A nanobody against Trypanosoma Peroxin-14

The nanobody covers a surface of Trypanosoma Peroxin-14 formed by two helices and the loops that follow them. Aromatic and small side chains lie in the middle, with charged ones around the rim. All structures and binding outcomes here come from computation, and nothing has been measured.

Target sequence: GAMAWPEESEKRKRVSSAVQFLHDSRVKITPAANKIQFLKSKGLTTEEVCEAFEKAGQTIPLDEIKKIMN

Starting nanobody: QVQLQESGGGLVQAGGSLRLSCAASERTLLFMDVGWFRQGPGKEREFAAAISWNGRSTYYADSVKGRFTISRDNDKNTVYLQMNSLKPDDTAVYYCAASYFPPPRGYRDQSEYDYWGQGTQVTVSS

Here is the predicted structure of the unmutated complex.
Amino acid sequence: GAMAWPEESEKRKRVSSAVQFLHDSRVKITPAANKIQFLKSKGLTTEEVCEAFEKAGQTIPLDEIKKIMN
Amino acid sequence: QVQLQESGGGLVQAGGSLRLSCAASERTLLFMDVGWFRQGPGKEREFAAAISWNGRSTYYADSVKGRFTISRDNDKNTVYLQMNSLKPDDTAVYYCAASYFPPPRGYRDQSEYDYWGQGTQVTVSS
């Protein structure tokens, strides 16, 4: 909307697109490490990756996410 | 599941132009590579054009290079195929296709694409 900052709007698009990716039936059967690496390659931050998994209802250990994102 | 929908097909005279659109129903194409393939009467489906998810790479079949332009507008969640200087040989059903995963056998290989539209007819009359 008119009140949203450009960077915050782009973050929301990245997270929403990541949630859609995580819900894809082919992606659901993909190992967690591959999903995290994919999202990293799309420019998501660690916080955004964590948010995407949370919103997708998929529990991934934070240590595993940090390991791949570093 | 991602479902793709093509639009913009129709009947056009030789030398004319059409713009095809590809969108996913209630889904974003933002992270997806997209290709266009076409199948003419009595022919096998062949590659026409492709664009990477971030728009930095584009690919064209030799038969359409210089006449067709693929582009994407991620804000509108749409991939376009601008077709100029159309010839009767361009008559075909045009399909858009998409995939999240990088195409190890290349963007021209239809087996690299997991999601397909139903196709839109383009007919070029003389």
């Amino acid at each position: 909307g008119a009140m949203a900052w450009p960077e915050e709007s782009e973050k929301r698009k990245r997270v929403s697109s990541a949630v859609q990716f995580l819900h894809d039936s082919r992606v659901k059967i993909t190992p967690a490490a591959n999903k995290i690496q994919f999202l990293k390659s799309k420019g998501l931050t660690t916080e955004e990756v964590c948010e995407a998994f949370e919103k997708a209802g998929q529990t991934i250990p934070l240590d595993e996410i940090k390991k791949i994102m570093n | 599941q991602v479902q793709l929908q093509e639009s913009g097909g129709g009947l056009v005279q030789a030398g004319g132009s059409l713009r095809l659109s590809c969108a996913a129903s209630e889904r974003t194409l933002l992270f997806m590579d997209v290709g266009w393939f076409r199948q003419g009467p009595g022919k096998e489906r062949e590659f026409a054009a492709a664009i990477s998810w971030n728009g930095r790479s584009t690919y064209y079949a030799d038969s359409v290079k210089g006449r067709f332009t693929i582009s994407r507008d991620n804000d509108k969640n749409t991939v376009y195929l601008q077709m100029n200087s159309l010839k009767p040989d361009d008559t075909a059903v045009y399909y858009c296709a998409a995939s999240y995963f990088p195409p190890p056998r290349g963007y021209r290989d239809q087996s690299e694409y997991d999601y397909w539209g139903q196709g839109t007819q383009v007919t070029v009359s003389s």

Numbering is sequential along each chain, with no antibody scheme. At the start, the binder's CDR1 lies along the helix carrying target Ser17 and Gln20, while CDR3 reaches target Phe21, Phe38 and the loop from Asp24 to Val27. Every substitution is in the binder, and each mutant is built on and compared with the working design, the best so far.

1. Leu30His/Phe31Tyr is expected to reduce affinity sharply. In CDR1, Leu30 rests on target Ser17, and Phe31 fits among target Ser17, Ala18, Phe38, Lys42 and Leu44. The mutant cannot be placed reliably, so its contacts are unknown. A hydroxyl may sit poorly in the largely nonpolar site around Phe31, though the histidine could also contribute.

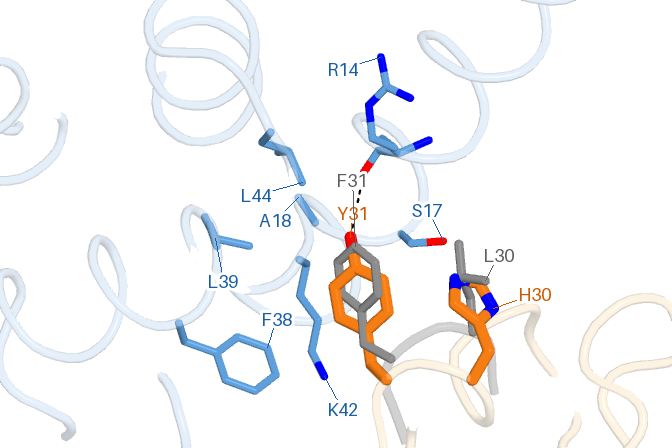
Leu30His/Phe31Tyr near target Ser17, Ala18, Phe38 and Lys42, with old side chains gray, new ones orange and target residues blue. Each close-up shows one of several predicted models, with close polar atoms joined by dashes; the text counts only contacts that most of the models share.

2. Arg27Ile/Tyr100Phe/Asp114Tyr is predicted to bind far worse. Arg27 in CDR1 lies against target Gln20. In CDR3, Tyr100 hydrogen-bonds to that glutamine and packs against target Phe21, Asp24 and Phe38, while Asp114 forms a salt bridge with target Arg26. Phenylalanine cannot make the hydrogen bond, nor tyrosine the salt bridge, which may be why no convincing complex emerges.

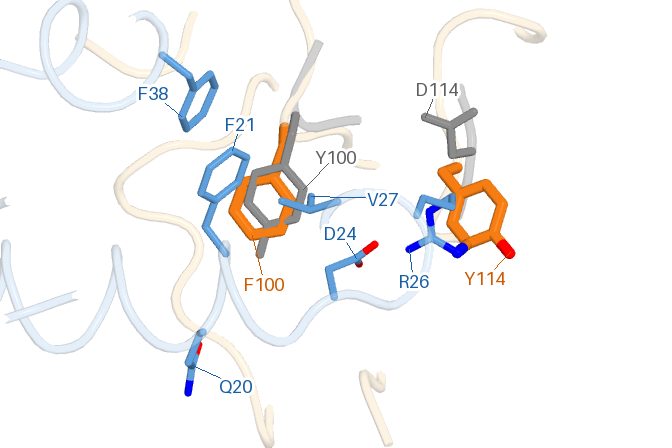
Tyr100Phe/Asp114Tyr beside target Gln20, Phe21, Asp24 and Arg26.

3. For Thr28Ser/Phe31Tyr/Phe101Thr, the predicted effect is strongly negative. Thr28 touches target Ser17 and bonds to target Gln20 through the backbone, an interaction serine could in principle keep. The likelier costs are the hydroxyl at 31 and the loss of the CDR3 ring at 101, which covers target Val27. The mutant's position is too uncertain to tell.

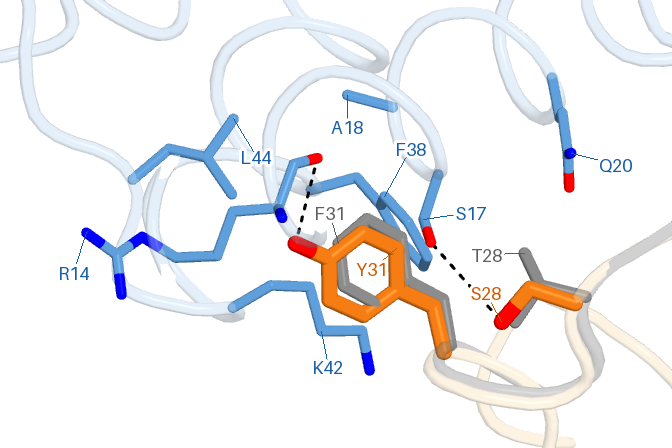
Thr28Ser/Phe31Tyr with target Ser17, Gln20, Phe38 and Lys42.

4. Phe31Glu/Tyr100Gly/Pro102Val comes out far behind in the prediction. Both rings that meet target Phe38 are removed, one for a carboxylate and the other for no side chain at all, and no dependable pose remains. Pro102 has no steady target contact, although replacing it could loosen CDR3.

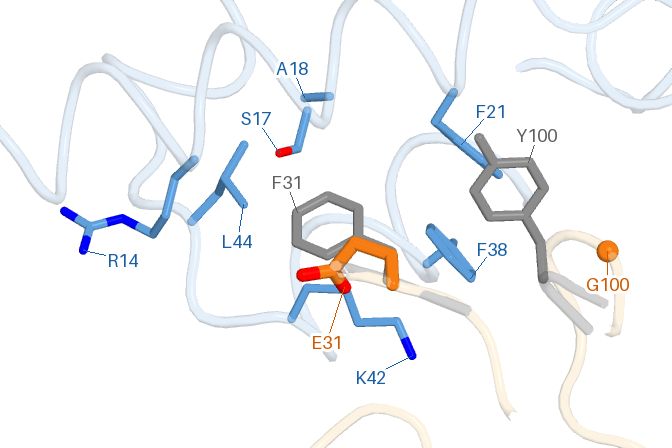
Phe31Glu/Tyr100Gly laid onto the earlier design's pose, near target Ala18, Phe21 and Phe38.

5. Ser52Asp/Arg105Gly is expected to enhance affinity, and it becomes the working design. Neither position, in CDR2 and CDR3 respectively, touches the target steadily before or after. Elsewhere, Asp114 stops packing against target Arg26 but keeps the salt bridge. The contacts do not explain the gain. A more negative binder might suit this lysine- and arginine-rich surface, or the loops might settle differently.

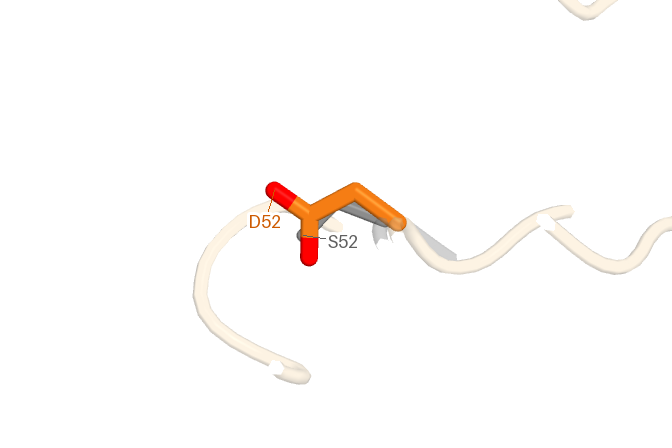
Ser52Asp, with no target residue close enough to be drawn.

6. The prediction puts Thr28Gln/Phe31Trp/Trp53Tyr well behind the new working design, with no clear binding mode. Phe31 and the CDR2 residue Trp53 both lean on target Lys42, whose long aliphatic stem suits aromatic rings. Tryptophan may be too large at 31 and tyrosine may cover less at 53, while glutamine could disturb the fit of position 28 against target Ser17.

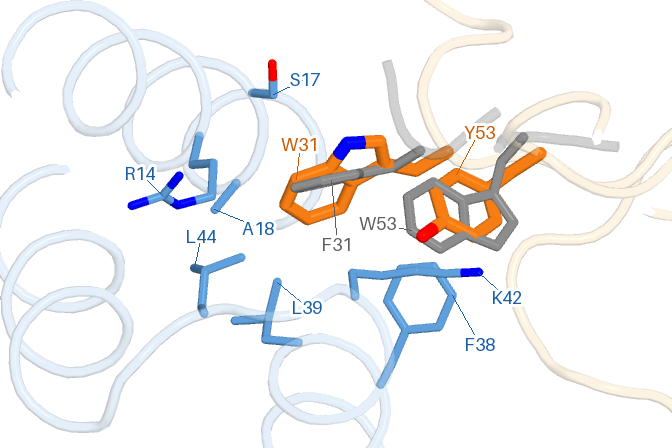
Phe31Trp/Trp53Tyr around target Phe38, Lys42 and Leu44.

7. Leu30Gln/Asp114Gln is predicted to bind much worse. Leu30 packs on target Ser17, and Asp114 pairs with target Arg26. The model finds no trustworthy placement for the two glutamines. A neutral amide cannot replace a salt bridge, so the lost charge is a plausible cause, though its effect is not isolated.

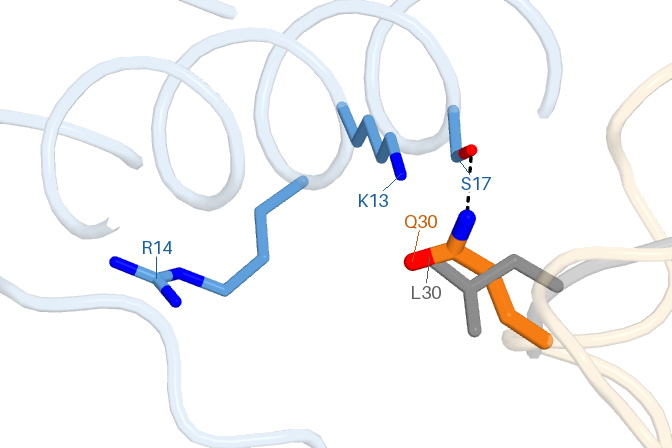
Leu30Gln next to target Lys13, Arg14 and Ser17.

8. Asp52Ser/Tyr100Phe has a large negative predicted effect, and the pose becomes uncertain. Position 52, which makes no steady contact, simply returns to the serine of the starting design. Suspicion therefore falls on the missing hydroxyl of Tyr100 and its hydrogen bond to target Gln20, although the reversion may also give back some of the earlier gain.

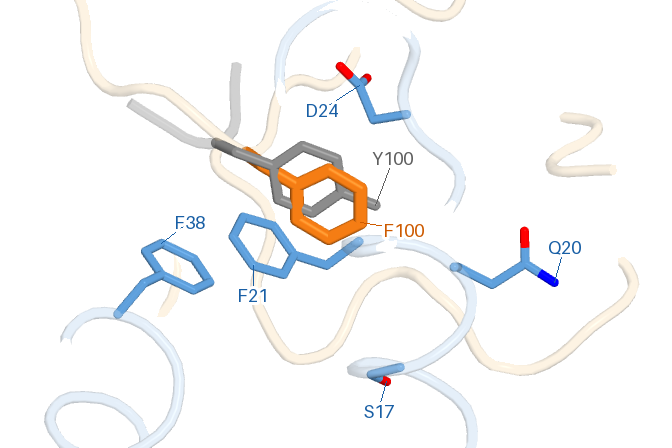
Tyr100Phe among target Gln20, Phe21, Asp24 and Phe38.

9. Phe31Trp/Tyr100Asn/Tyr115Lys is expected to reduce affinity greatly. Asparagine is polar but lacks the broad ring that Tyr100 lays against target Phe21 and Phe38. Tyr115, at the end of CDR3, hydrogen-bonds to target Asp24, and a lysine might pair with that acid but would also approach target Arg26. With the bulkier ring at 31 as well, no credible complex is found.

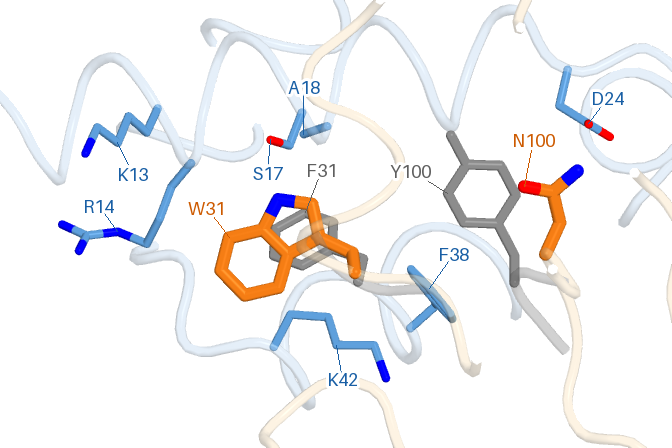
Phe31Trp/Tyr100Asn laid onto the earlier design's pose, near target Ser17, Asp24 and Phe38.

10. Phe31Gln/Gly106Asp falls far behind in the prediction and cannot be positioned with confidence. Gly106 in CDR3 makes no steady target contact, which points to the exchange of a ring for an amide beside target Ala18, Phe38 and Leu44. Still, the loop may depend on glycine's backbone freedom.

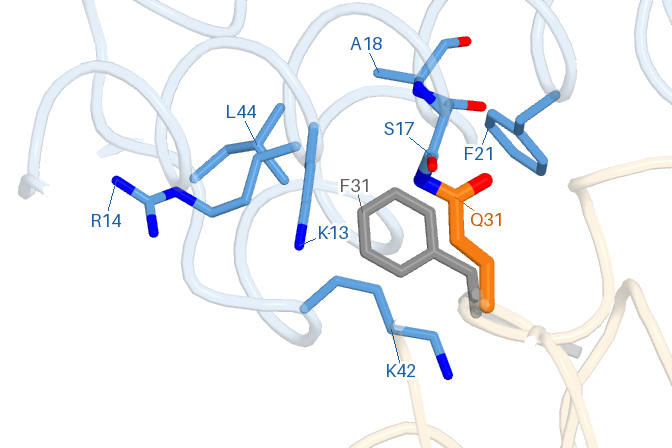
Phe31Gln facing target Ser17, Ala18, Lys42 and Leu44.

11. With Met32Asn/Phe101Met, predicted binding is much worse and the placement is unresolved. Met32 in CDR1 only grazes target Gln20, whereas Phe101 now packs against target Arg26 and Val27. A flexible methionine may be a poor stand-in for that flat ring, and a polar residue at 32 could unsettle the binder's own packing.

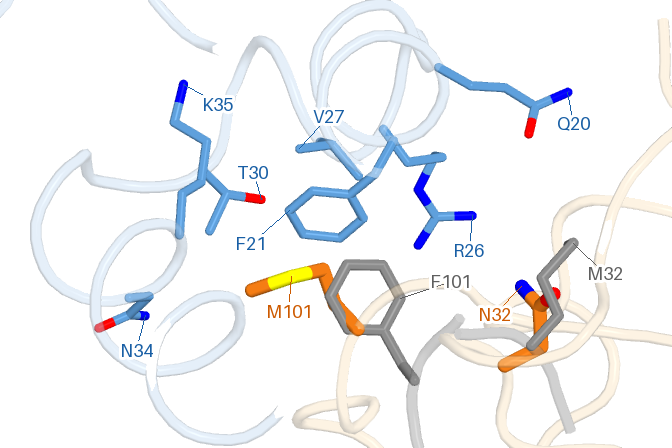
Met32Asn/Phe101Met with target Gln20, Phe21, Arg26 and Val27.

12. Leu30Arg/Met32Leu/Glu112Gly is predicted to bind better and takes over as the working design. Where Leu30 touched only target Ser17, Arg30 also packs along target Lys13 and forms a salt bridge with target Glu10, apparently tolerating the lysine's like charge. Leu32 gives up the faint contact with target Gln20, and position 112 in CDR3 has no steady contact either way. The interface also shifts: binder Gln1 gains hydrogen bonds to target Ser25, Arg27 trades packing on target Gln20 for a hydrogen bond to target Ser16, and Thr28 loses its contacts. The salt bridge is an attractive explanation, but the three substitutions share the credit.

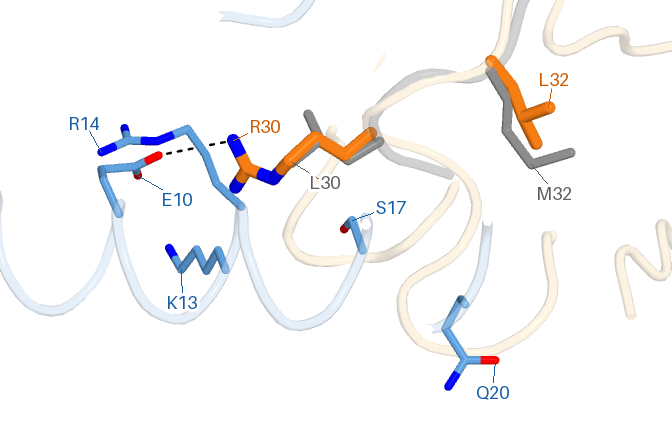
Leu30Arg/Met32Leu along target Glu10, Lys13, Ser17 and Gln20.

13. The predicted effect of Arg30Ser/Phe31Ile/Tyr100Leu is severely negative, with no reliable pose. Serine cannot reproduce the salt bridge to target Glu10. In the working design, Tyr100 now packs against target Phe21, Asp24, Val27 and Phe38, without its earlier hydrogen bond. Isoleucine and leucine keep 31 and 100 hydrophobic, but branched side chains probably fit these sites less well than rings.

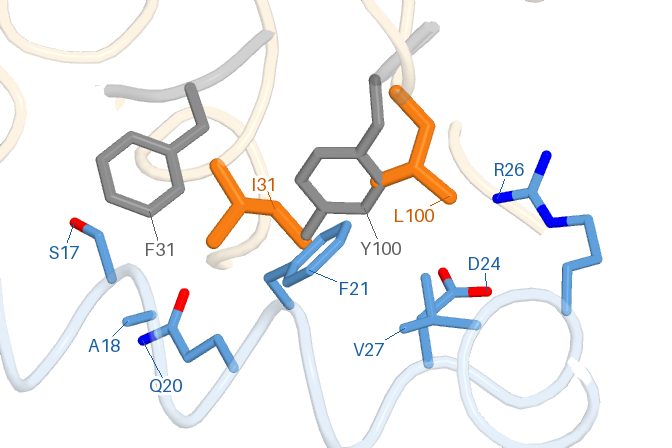
Phe31Ile/Tyr100Leu near target Ser17, Ala18, Phe21 and Val27.

14. Arg30Asn/Phe31Ile/Tyr100Met is expected to reduce affinity steeply. Asparagine is short and neutral, a poor partner for target Glu10, and methionine offers target Phe21 and Phe38 no aromatic face. The complex is again ill-defined. Because this mutant and the previous one both carry Ile31 and lose Arg30, they say little about position 100 alone.

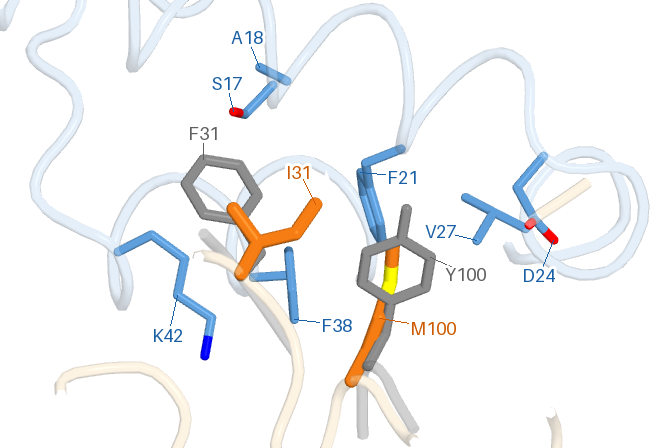
Phe31Ile/Tyr100Met laid onto the earlier design's pose, beside target Ala18, Phe21 and Phe38.

15. Tyr100Trp/Phe101Thr comes out a long way behind in the prediction. In the working design, both of these CDR3 rings pack on target Phe21 and Phe38, forming an aromatic cluster. Tryptophan may crowd it while threonine leaves a gap, though the model gives no firm arrangement in which to check either idea.

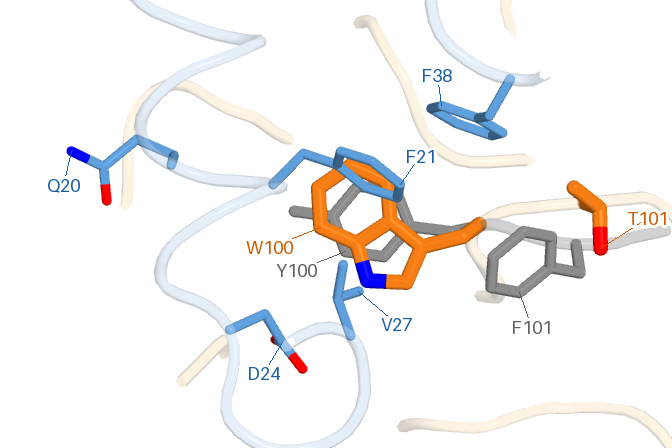
Tyr100Trp/Phe101Thr laid onto the earlier design's pose, against target Phe21, Val27 and Phe38.

16. Arg30Leu/Tyr115Val is predicted to bind far worse, without a settled pose. Leucine forfeits the salt bridge to target Glu10, but earlier working designs accommodated it. That suggests a substantial cost at 115, where valine can neither hydrogen-bond to target Asp24 nor match the tyrosine's packing on target Asp24 and Arg26.

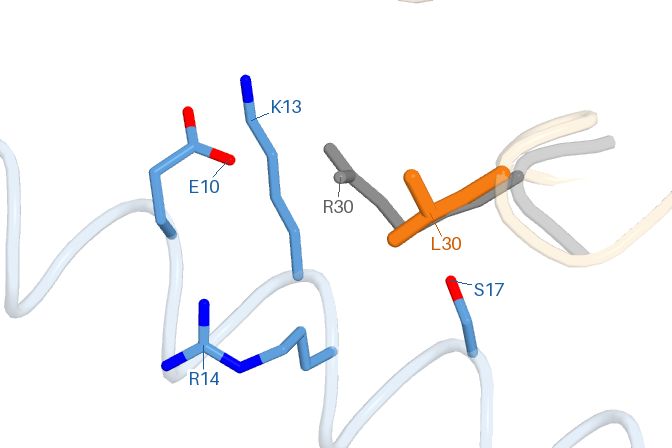
Arg30Leu beside target Glu10, Lys13, Arg14 and Ser17.

The best design overall is mutant 12, which carries Leu30Arg/Met32Leu/Ser52Asp/Arg105Gly/Glu112Gly. It is predicted to bind far better than the starting nanobody, and its interface is modelled with confidence.

Final nanobody: QVQLQESGGGLVQAGGSLRLSCAASERTLRFLDVGWFRQGPGKEREFAAAIDWNGRSTYYADSVKGRFTISRDNDKNTVYLQMNSLKPDDTAVYYCAASYFPPPGGYRDQSGYDYWGQGTQVTVSS

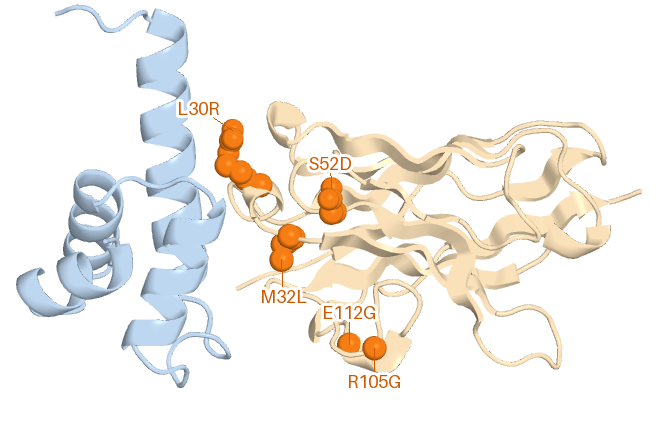
The whole final complex, with the target pale blue, the binder pale orange and side chains that differ from the start as orange spheres.

For this target, the predictions favor an aromatic center. Binder Phe31 sits against target Ser17, Ala18, Phe38 and Lys42, Tyr100 and Phe101 cover target Phe21 and Phe38, and Trp53 leans on target Lys42. At the rim they favor complementary polar groups: a long, basic Arg30 for target Glu10, an acidic Asp114 for target Arg26, and Tyr115 as a hydrogen-bond donor to target Asp24. Framework Asp75 adds a salt bridge to target Lys13 in the final model.

The predictions argue against enlarging the rings at 31 and 100, adding or removing their hydroxyls, replacing the central aromatics with aliphatic or polar residues, and neutralizing Asp114. Since no substitution was tested alone, these preferences are inferred from combinations. Both predicted gains leave the aromatic center intact and change only residues at the edge of the interface or outside it.